# An antibody Fv against a HicA family toxin

The starting design was an antibody Fv modelled against two helical stretches of a type II toxin-antitoxin system HicA family toxin from an unclassified Bifidobacterium.

Target sequence: MVQRKLLIKQIRKEAKTKGVKFYHRRQGGNHEIYYLNNRMIPIPRHKEIAKHQAEMIMKEVASALERKDTQ

Starting design: VH: QVQLQESGPGLVKPSQTLSLTCSFSGFSFDNILIAIGWIRQPSGKGLEWLAYIDAEDKKNYNPSLKSRLTISKDTSKNQVSLKITSVTAADTAVYFCARSFLDKPDYWGQGTLVTVSS VL: DIQMTQSTSSLSASVGDRVTITCRASQRIGNELAWYQQKPGKAVKLLIYYASTLRSGVPSRFSGSGSGTDYTLTISSLQQEDFATYFCQQYYSTAWTFGQGTKLEIK

Structure prediction before any mutation:
């Protein structure tokens, strides 16, 4: 299990290093939606996140931070 | 590119302290999802985990060896070190350092042989 | 601790063969199982994690399966470069443990 707050802290740090805004937008009240480079990053509301789920989130974050079509 | 390289003394006399250093590059050791650890392999035998340390200095040791092991990091040098006290011939092995991501080793060094010779 | 058992220590095969290597955990490990390839003098390579997820850059002839306590690594068509020793490893507990290894040799 990975602490949710630490996972968000890591994502925010990676976004800052790339100069990309990482921001929270709440819709409906039951889930937490974050945005990174116009990509939606849904993060579970649980205090602890399964390791495999954390890995999938970090893969999506890496993809969102990749510079390929901004030319 | 992620790279790890072990360095050690090659030969150590029984009862001495074995010191190993892992030098790494290609990633930042401030990612809380990463740890660096040590695994050893005696000749013709399986892999034995020794210890790992994370970016927040949390340490985990193999319980059967814990009293003899000390793991530490020097972030300014991109190094992780392992000390093993009171060595015997049973500590003769190839020693690997490895990076883990979400608790699984995903990059390994080539290993360094340490021989304990009486 | 969690014991990992690879019942076959050595296996002979030819290029083109399908090879299956098994691994048993002493308890359920929630698919937190990895497979590694080791060649003498080389860095160990992670092939598969979470029992069946292929690491990026690993050839598609490698696959993993299983759940609970019983896991397998399959090489669908053996290549010359696949002759090596293969280890399973659990990362369910904070104390990593490895199988004893299965050496894959040329027949």
């Amino acid at each position: 299990m990975v602490q949710r707050k630490l996972l968000i802290k890591q994502i925010r740090k990676e976004a800052k290093t790339k100069g990309v805004k990482f921001y929270h937008r709440r819709q409906g009240g039951n889930h937490e939606i974050y945005y990174l480079n116009n990509r939606m990053i849904p993060i579970p509301r649980h205090k602890e996140i399964a390791k495999h789920q954390a890995e999938m989130i970090m893969k999506e974050v890496a993809s969102a931070l990749e510079r390929k079509d901004t030319q | 590119q992620v790279q790890l390289q072990e360095s050690g003394p090659g030969l150590v006399k029984p009862s001495q302290t074995l010191s190993l250093t892992c030098s790494f590059s290609g990633f930042s050791f401030d990612n809380i999802l990463i740890a660096i650890g040590w695994i050893r392999q005696p000749s013709g035998k399986g892999l034995e985990w020794l210890a790992y340390i994370d970016a927040e200095d949390k340490k985990n040791y193999n319980p059967s060896l814990k009293s003899r092991l000390t793991i530490s990091k020097d972030t300014s040098k991109n190094q992780v070190s392992l000390k093993i006290t009171s060595v015997t011939a049973a500590d003769t092995a190839v020693y690997f350092c490895a990076r883990s991501f979400l608790d699984k080793p995903d990059y390994w060094g080539q290993g360094t042989l340490v021989t304990v010779s009486s | 601790d969690i014991q990992m058992t690879q019942s076959t220590s050595s296996l002979s095969a030819s290029v083109g063969d399908r090879v299956t290597i098994t691994c048993r955990a002493s308890q359920r490990i929630g698919n937190e199982l990895a497979w590694y390839q080791q060649k003498p003098g080389k860095a160990v390579k992670l092939l598969i994690y979470y029992a069946s997820t292929l690491r990026s850059g690993v050839p598609s002839r490698f696959s993993g399966s299983g759940s609970g306590t019983d896991y397998t690594l399959t090489i669908s068509s053996l290549q010359q470069e696949d002759f090596a020793t293969y280890f399973c490893q659990q990362y369910y507990s904070t104390a990593w443990t490895f199988g004893q290894g299965t050496k894959l040799e040329i027949k």

All structures were generated computationally, and their effects on binding were predicted rather than measured. Binder residues carry the prefix VH or VL, and numbering is sequential along each chain.

CDR-H1 lay along the target's first helix, against L6, Q10 and K13, and reached across to M58. CDR-H3 set VH F101 and VH L102 against A54, E55 and M58 on the other helix, while VH D103 and VH K104 formed salt bridges with K51 and E55, respectively. VL met the same helix at K51, H52, E55 and K59. Each round was built on the best design so far, called the baseline, and compared with it.

## CDR-H1, CDR-H3 and the VL rim

Round 1 made the substitution VH L33I, at a leucine that touched both Q10 and M58 of the target. It was predicted to be deleterious, and the variant could not be placed reliably. Isoleucine branches closer to the backbone than leucine, which may have spoiled the fit between the helices.

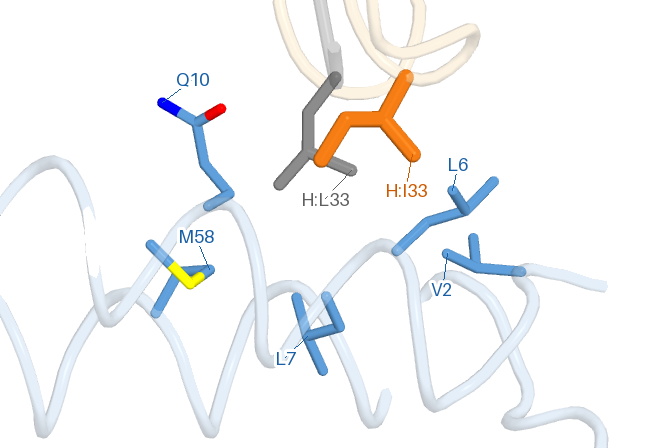
VH L33I near target L6, Q10 and M58, with the old side chain in gray, the new one in orange and target residues in blue. Each close-up shows one of several predicted models, with close polar atoms joined by dashes; the description keeps to bonds found in a majority of the models.

Round 2 combined VH D103Y and VH K104R, changing the salt-bridge partners of target K51 and E55. The pair was predicted to diminish binding, and no dependable pose emerged. Tyrosine removed a negative charge and arginine reshaped a positive one, so either could have been responsible.

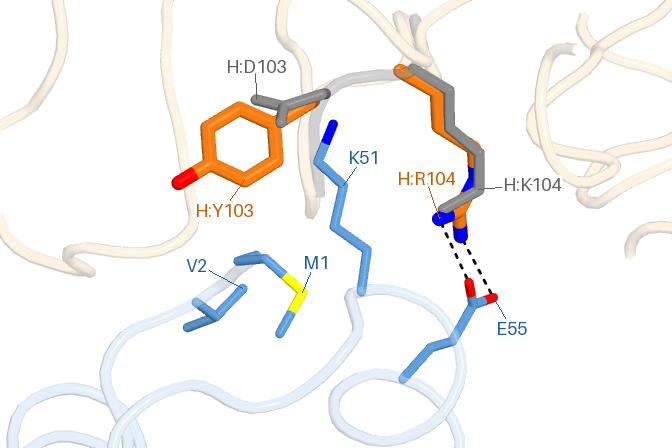
VH D103Y and VH K104R near target K51 and E55.

In round 3, VH N31T altered a residue lying against target Q10, and VL Y50H altered one against H52. The predicted effect was deleterious. With the variant's position uncertain, the effects of a branched threonine and a smaller, more polar ring could not be separated.

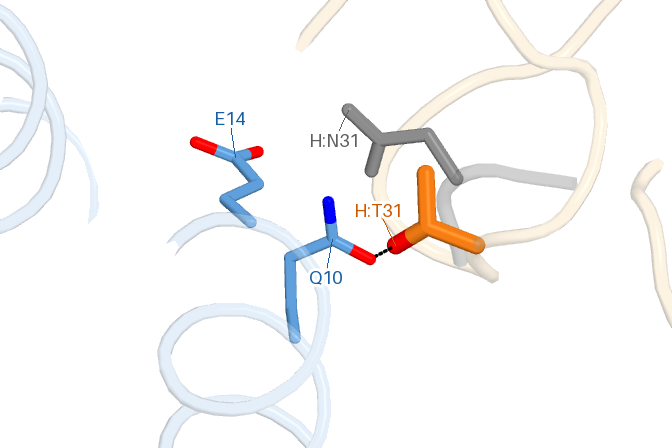
VH N31T beside target Q10 and E14.

Round 4 tested VL T53N, where the threonine only grazed target H52 and K59. Binding was predicted to diminish. The model gave no trustworthy arrangement, and such slight original contacts did not explain the loss.

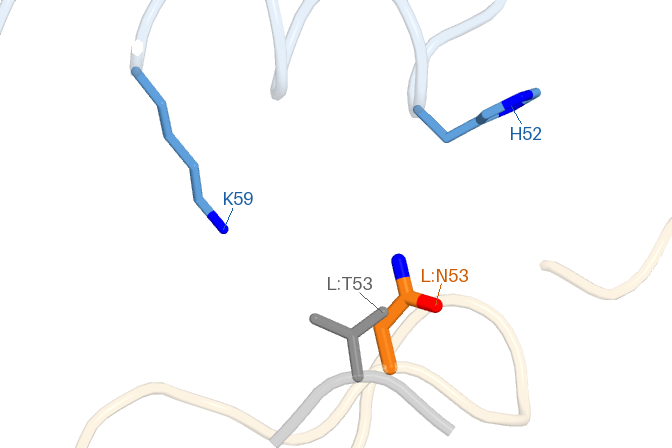
VL T53N near target H52 and K59.

Round 5 paired VH D30T with VH D106L. The first aspartate met target K13 through packing, a salt bridge and a backbone hydrogen bond, whereas the second had no consistent target contact. The pair was predicted to be beneficial and entered the baseline.

VH T30 kept only the backbone hydrogen bond. VH L106 and VH F101 now touched the target's terminal Q71, and VH R99 hydrogen-bonded to the backbone of T70 and Q71, although VH F101 lost contact with E55. Engaging the target's tail may have helped, but neither substitution was tested alone.

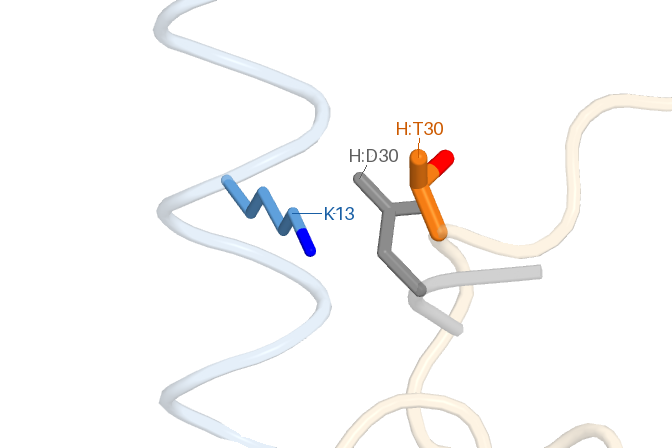
VH D30T beside target K13.

## Around target K51 and Q10

Round 6 introduced VL Y91F, removing the hydroxyl from a residue whose backbone hydrogen-bonded to target K51. This was predicted to boost binding and was carried forward. The backbone bond remained, VL Y50 gained packing against K51 and a hydrogen bond to its backbone, and VH F101 returned to E55. The VL E32 salt bridge to K51 was lost, as were hydrogen bonds from VL Y49 to E55 and from VH R99 to Q71. The benefit probably arose indirectly, as neighbouring residues resettled.

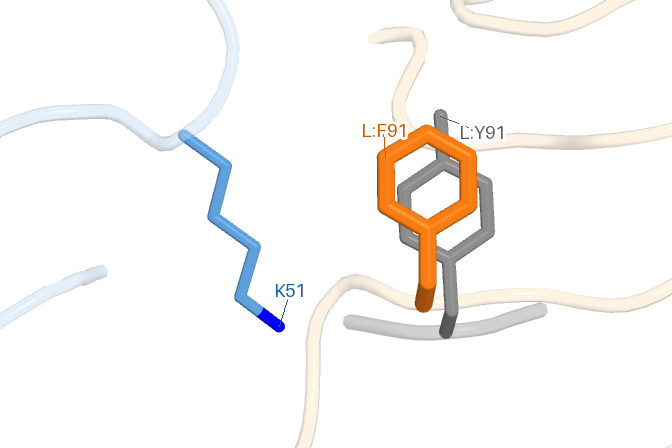
VL Y91F beside target K51.

Round 7 made VH N31I, replacing the asparagine that rested against target Q10. The substitution was predicted to be strongly deleterious and left no reliable pose. A side chain branched at its beta carbon may have been hard to accommodate in this part of CDR-H1.

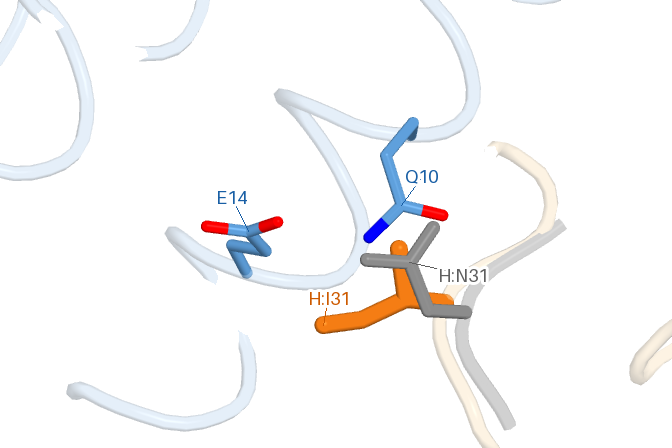
VH N31I near target Q10 and E14.

Round 8 joined VH E56K to VL F91W. The glutamate had formed a salt bridge with target K9, and the phenylalanine a backbone hydrogen bond with K51. Predicted binding diminished sharply, and the complex could not be modelled with confidence. Repulsion between lysines and crowding by the larger indole ring were both plausible causes.

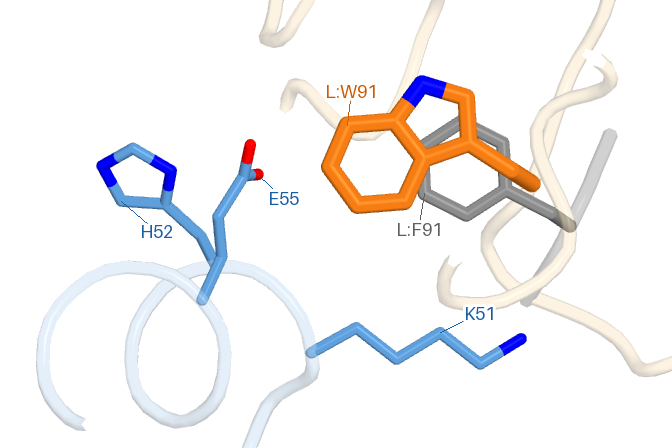
VL F91W with target K51, H52 and E55.

## The aromatic contacts and their neighbours

Round 9 tested VL Y50S. In this baseline the tyrosine lay against target K51, H52 and E55, hydrogen-bonding to E55 and to the backbone of the other two. Serine was predicted to diminish binding greatly. No convincing pose was found, but serine was presumably too short to replace either the ring's surface or its distant hydroxyl.

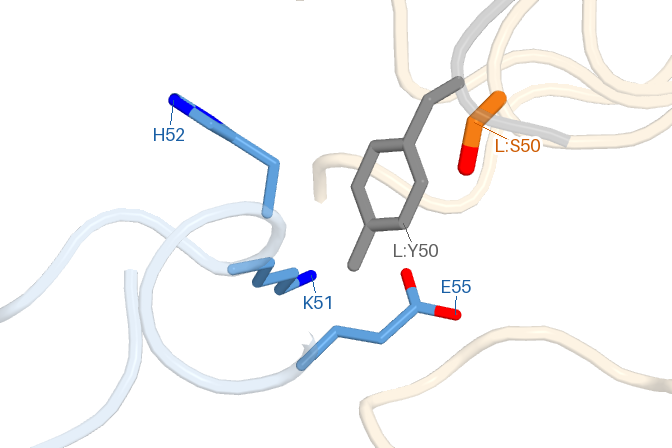
VL Y50S facing target K51, H52 and E55.

In round 10, VH F101L replaced the ring against target E55 and M58, while VL Y92F changed a residue that only brushed M1 and K51. Together they were predicted to be strongly deleterious, with no settled binding geometry. The more substantial contacts of VH F101 made the loss of its ring the likelier cause, though this was not isolated.

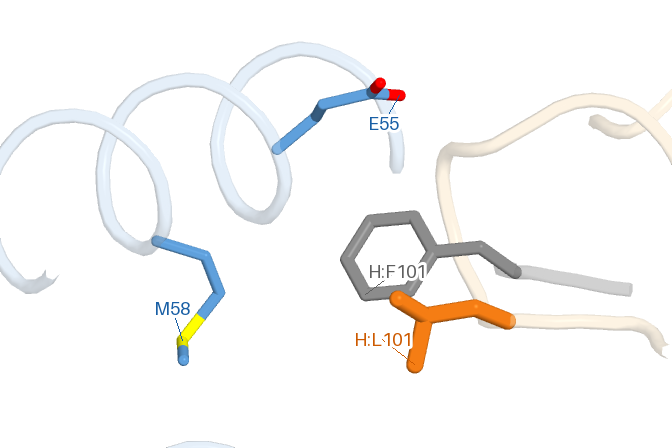
VH F101L near target E55 and M58, with the variant superimposed on the earlier design's pose.

Round 11 returned to the asparagine beside target Q10 with VH N31Y. The substitution was predicted to be roughly neutral, and the baseline kept asparagine. Tyrosine touched both Q10 and M58, and VH L102 gained contact with K51, yet these additions brought no clear advantage. Tolerance of so large a residue suggested that isoleucine's difficulty had been shape rather than size.

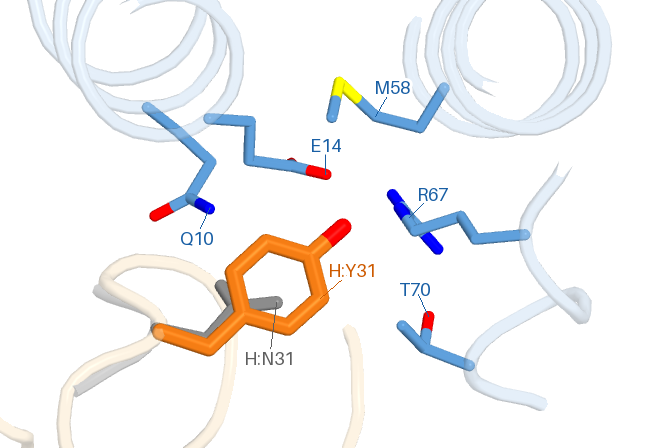
VH N31Y among target Q10, E14, M58, R67 and T70.

Round 12 tried VL Y50M at the tyrosine spanning target K51, H52 and E55. A strongly deleterious effect was predicted, and the variant's placement was unresolved. Methionine offered hydrophobic bulk without a flat ring or a hydroxyl, so bulk alone seemed insufficient here.

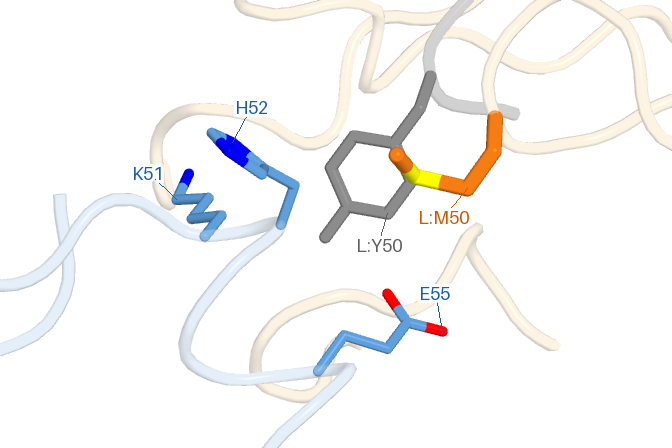
VL Y50M by target K51, H52 and E55, overlaid on the earlier design's pose.

## The helix bearing K51 and E55

Round 13 combined VH D103G and VL E32A. The aspartate had formed a salt bridge with target K51, and the glutamate had rested against the same lysine. The combination was predicted to diminish binding severely and yielded no dependable complex. Shortening both acidic side chains may have left K51 with too little packing and charge compensation.

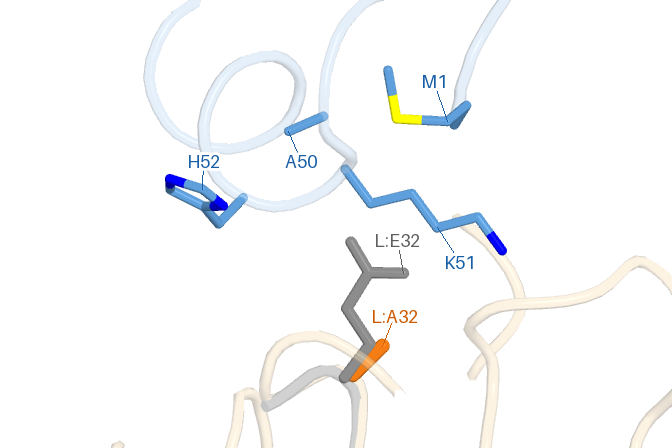
VL E32A near target K51 and H52, superimposed on the earlier design's pose.

Round 14 coupled VH N31T, next to target Q10, with VL Y50T, at the ring covering K51, H52 and E55. The pair was predicted to be highly deleterious, and its orientation remained uncertain. The result was consistent both with a need for the tyrosine and with poor tolerance of beta branching at VH position 31.

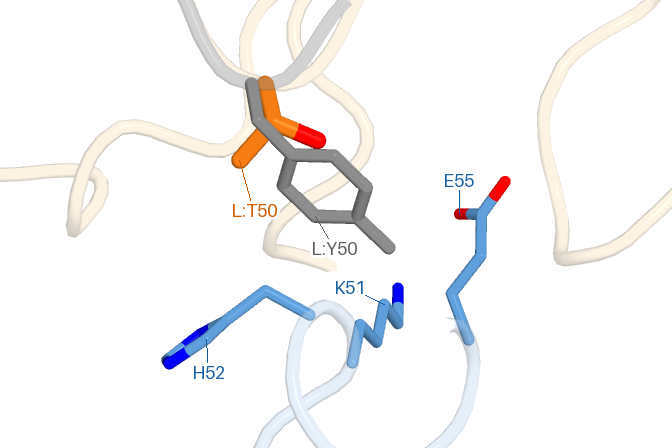
VL Y50T by target K51, H52 and E55, laid onto the earlier design's pose.

Round 15 made VH F101Y and VL E32L, where the phenylalanine touched target E55 and M58 and the glutamate touched K51. Binding was predicted to diminish. VL L32 still met K51, and VH Y101 kept E55 but exchanged M58 for Q71. Hydrogen bonds appeared from VH R99 to the Q71 backbone and from the VL Y92 backbone to K51, while VH L102 lost contact with V2 and VL Y50 lost its bond to the H52 backbone. A more polar ring leaving the methionine, or the missing charge near K51, could have accounted for the decline.

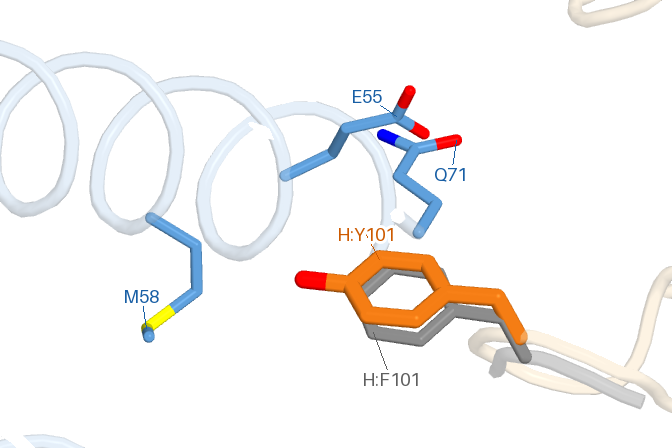
VH F101Y with target E55, M58 and Q71.

## The VH loops across both helices

Round 16 introduced VH I32N. The isoleucine nestled against target L6, K9 and Q10, and its backbone hydrogen-bonded to Q10. The substitution was predicted to be strongly deleterious. Asparagine retained the L6 contact and the backbone bond and added a hydrogen bond to K13, but no longer packed against K9 or Q10. Elsewhere, VH R99 gained a bond to the Q71 backbone, VH L102 left V2, and VL Y50 lost its bond to the H52 backbone. The new polar contacts apparently could not replace nonpolar packing along the helix.

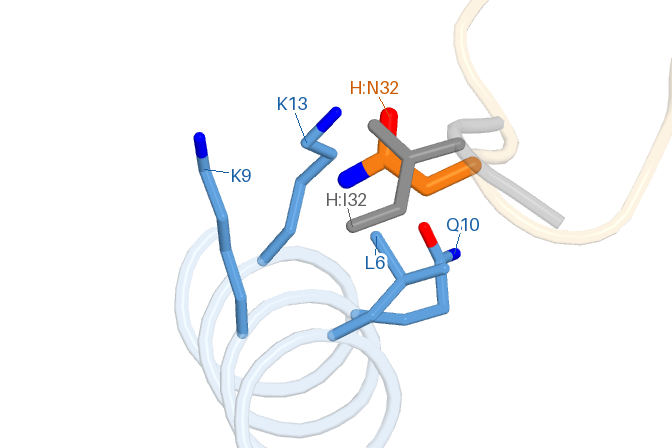
VH I32N among target L6, K9, Q10 and K13.

Round 17 paired VH T30I, at the backbone hydrogen bond to target K13, with VH L102G, at the leucine touching V2, A54 and E55. Predicted binding was greatly diminished, and no reliable structure of the complex resulted. Glycine probably removed useful packing and loosened CDR-H3, although VH T30I could also have contributed.

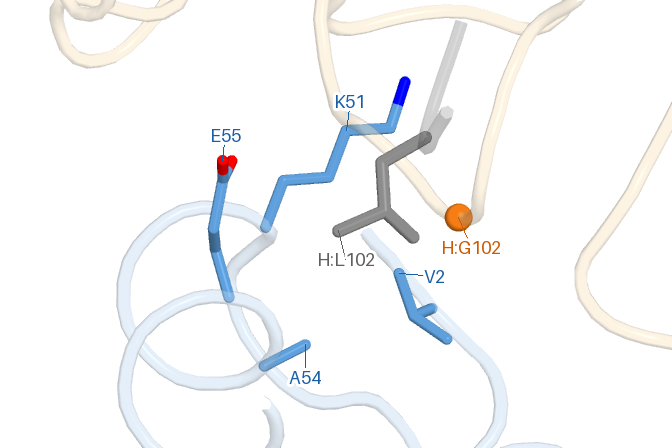
VH L102G near target V2, A54 and E55, overlaid on the earlier design's pose.

Round 18 combined VH D103G, at the salt bridge to target K51, with VL A95S, at a position without persistent target contact. The pair was predicted to boost binding and became the baseline. Neither new residue steadily touched the target, and both the VH L102 contact with V2 and the VL Y50 bond to the H52 backbone disappeared, so the contacts did not explain the gain.

The contrast with round 13 suggested that the aspartate was dispensable while VL E32 remained against K51. A compensating effect of VL A95S was also possible.

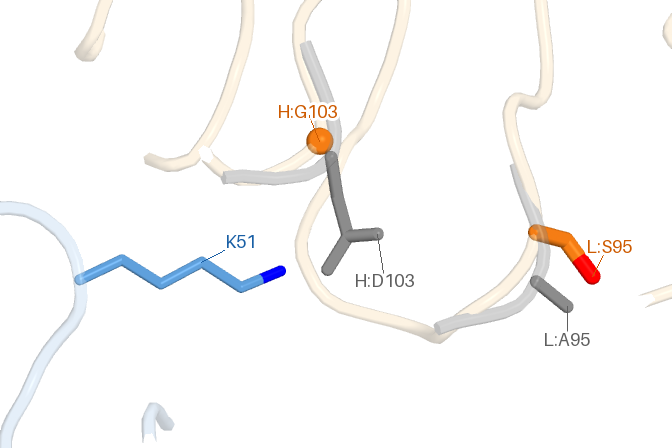
VH D103G and VL A95S with target K51.

## The interface as a whole

The best design came from round 18 and carried VH D30T, VH D103G, VH D106L, VL Y91F and VL A95S. Together these were predicted to be strongly beneficial relative to the start, although confidence in the modelled interface was only moderate.

Final design: VH: QVQLQESGPGLVKPSQTLSLTCSFSGFSFTNILIAIGWIRQPSGKGLEWLAYIDAEDKKNYNPSLKSRLTISKDTSKNQVSLKITSVTAADTAVYFCARSFLGKPLYWGQGTLVTVSS VL: DIQMTQSTSSLSASVGDRVTITCRASQRIGNELAWYQQKPGKAVKLLIYYASTLRSGVPSRFSGSGSGTDYTLTISSLQQEDFATYFCQQFYSTSWTFGQGTKLEIK

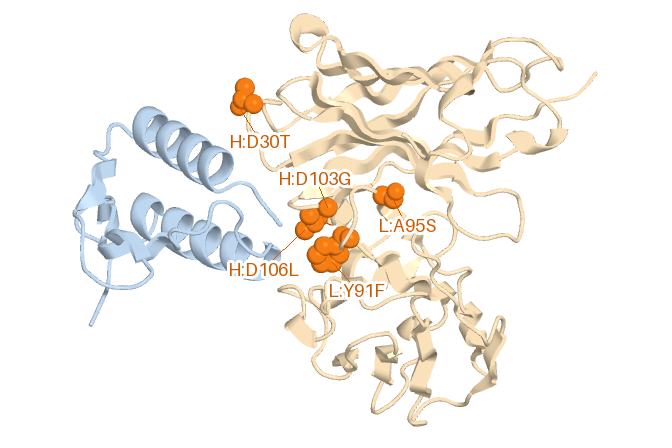
The final complex, with the target in pale blue, the binder in pale orange and side chains differing from the start as orange spheres.

Along the target's first helix, the predictions favored nonpolar side chains of particular shapes: VH I32 against L6, K9 and Q10, and VH L33 between Q10 and M58. VH position 31 accepted asparagine or tyrosine. VH T30 held K13 through its backbone, and VH E56 supplied a negative charge opposite K9.

On the other helix, they favored tyrosine at VL position 50, combining ring packing with hydrogen bonds around K51, H52 and E55, and phenylalanine over tyrosine at VL position 91. Paired substitutions gave less direct support for VH F101 against M58, VH L102 against A54, VH K104 opposite E55 and VL E32 beside K51. VL Y49, never varied, hydrogen-bonded to K59. Contacts with the target's tail did not persist in the final interface.

The changes to avoid, by these predictions, were replacing VL Y50, making VH I32 polar, introducing beta branching at VH position 31 or 33, putting asparagine at VL position 53, and stripping both acidic neighbours from K51. Overall, the predictions favored preserving well-fitted packing over simply adding hydrogen bonds or keeping every salt bridge.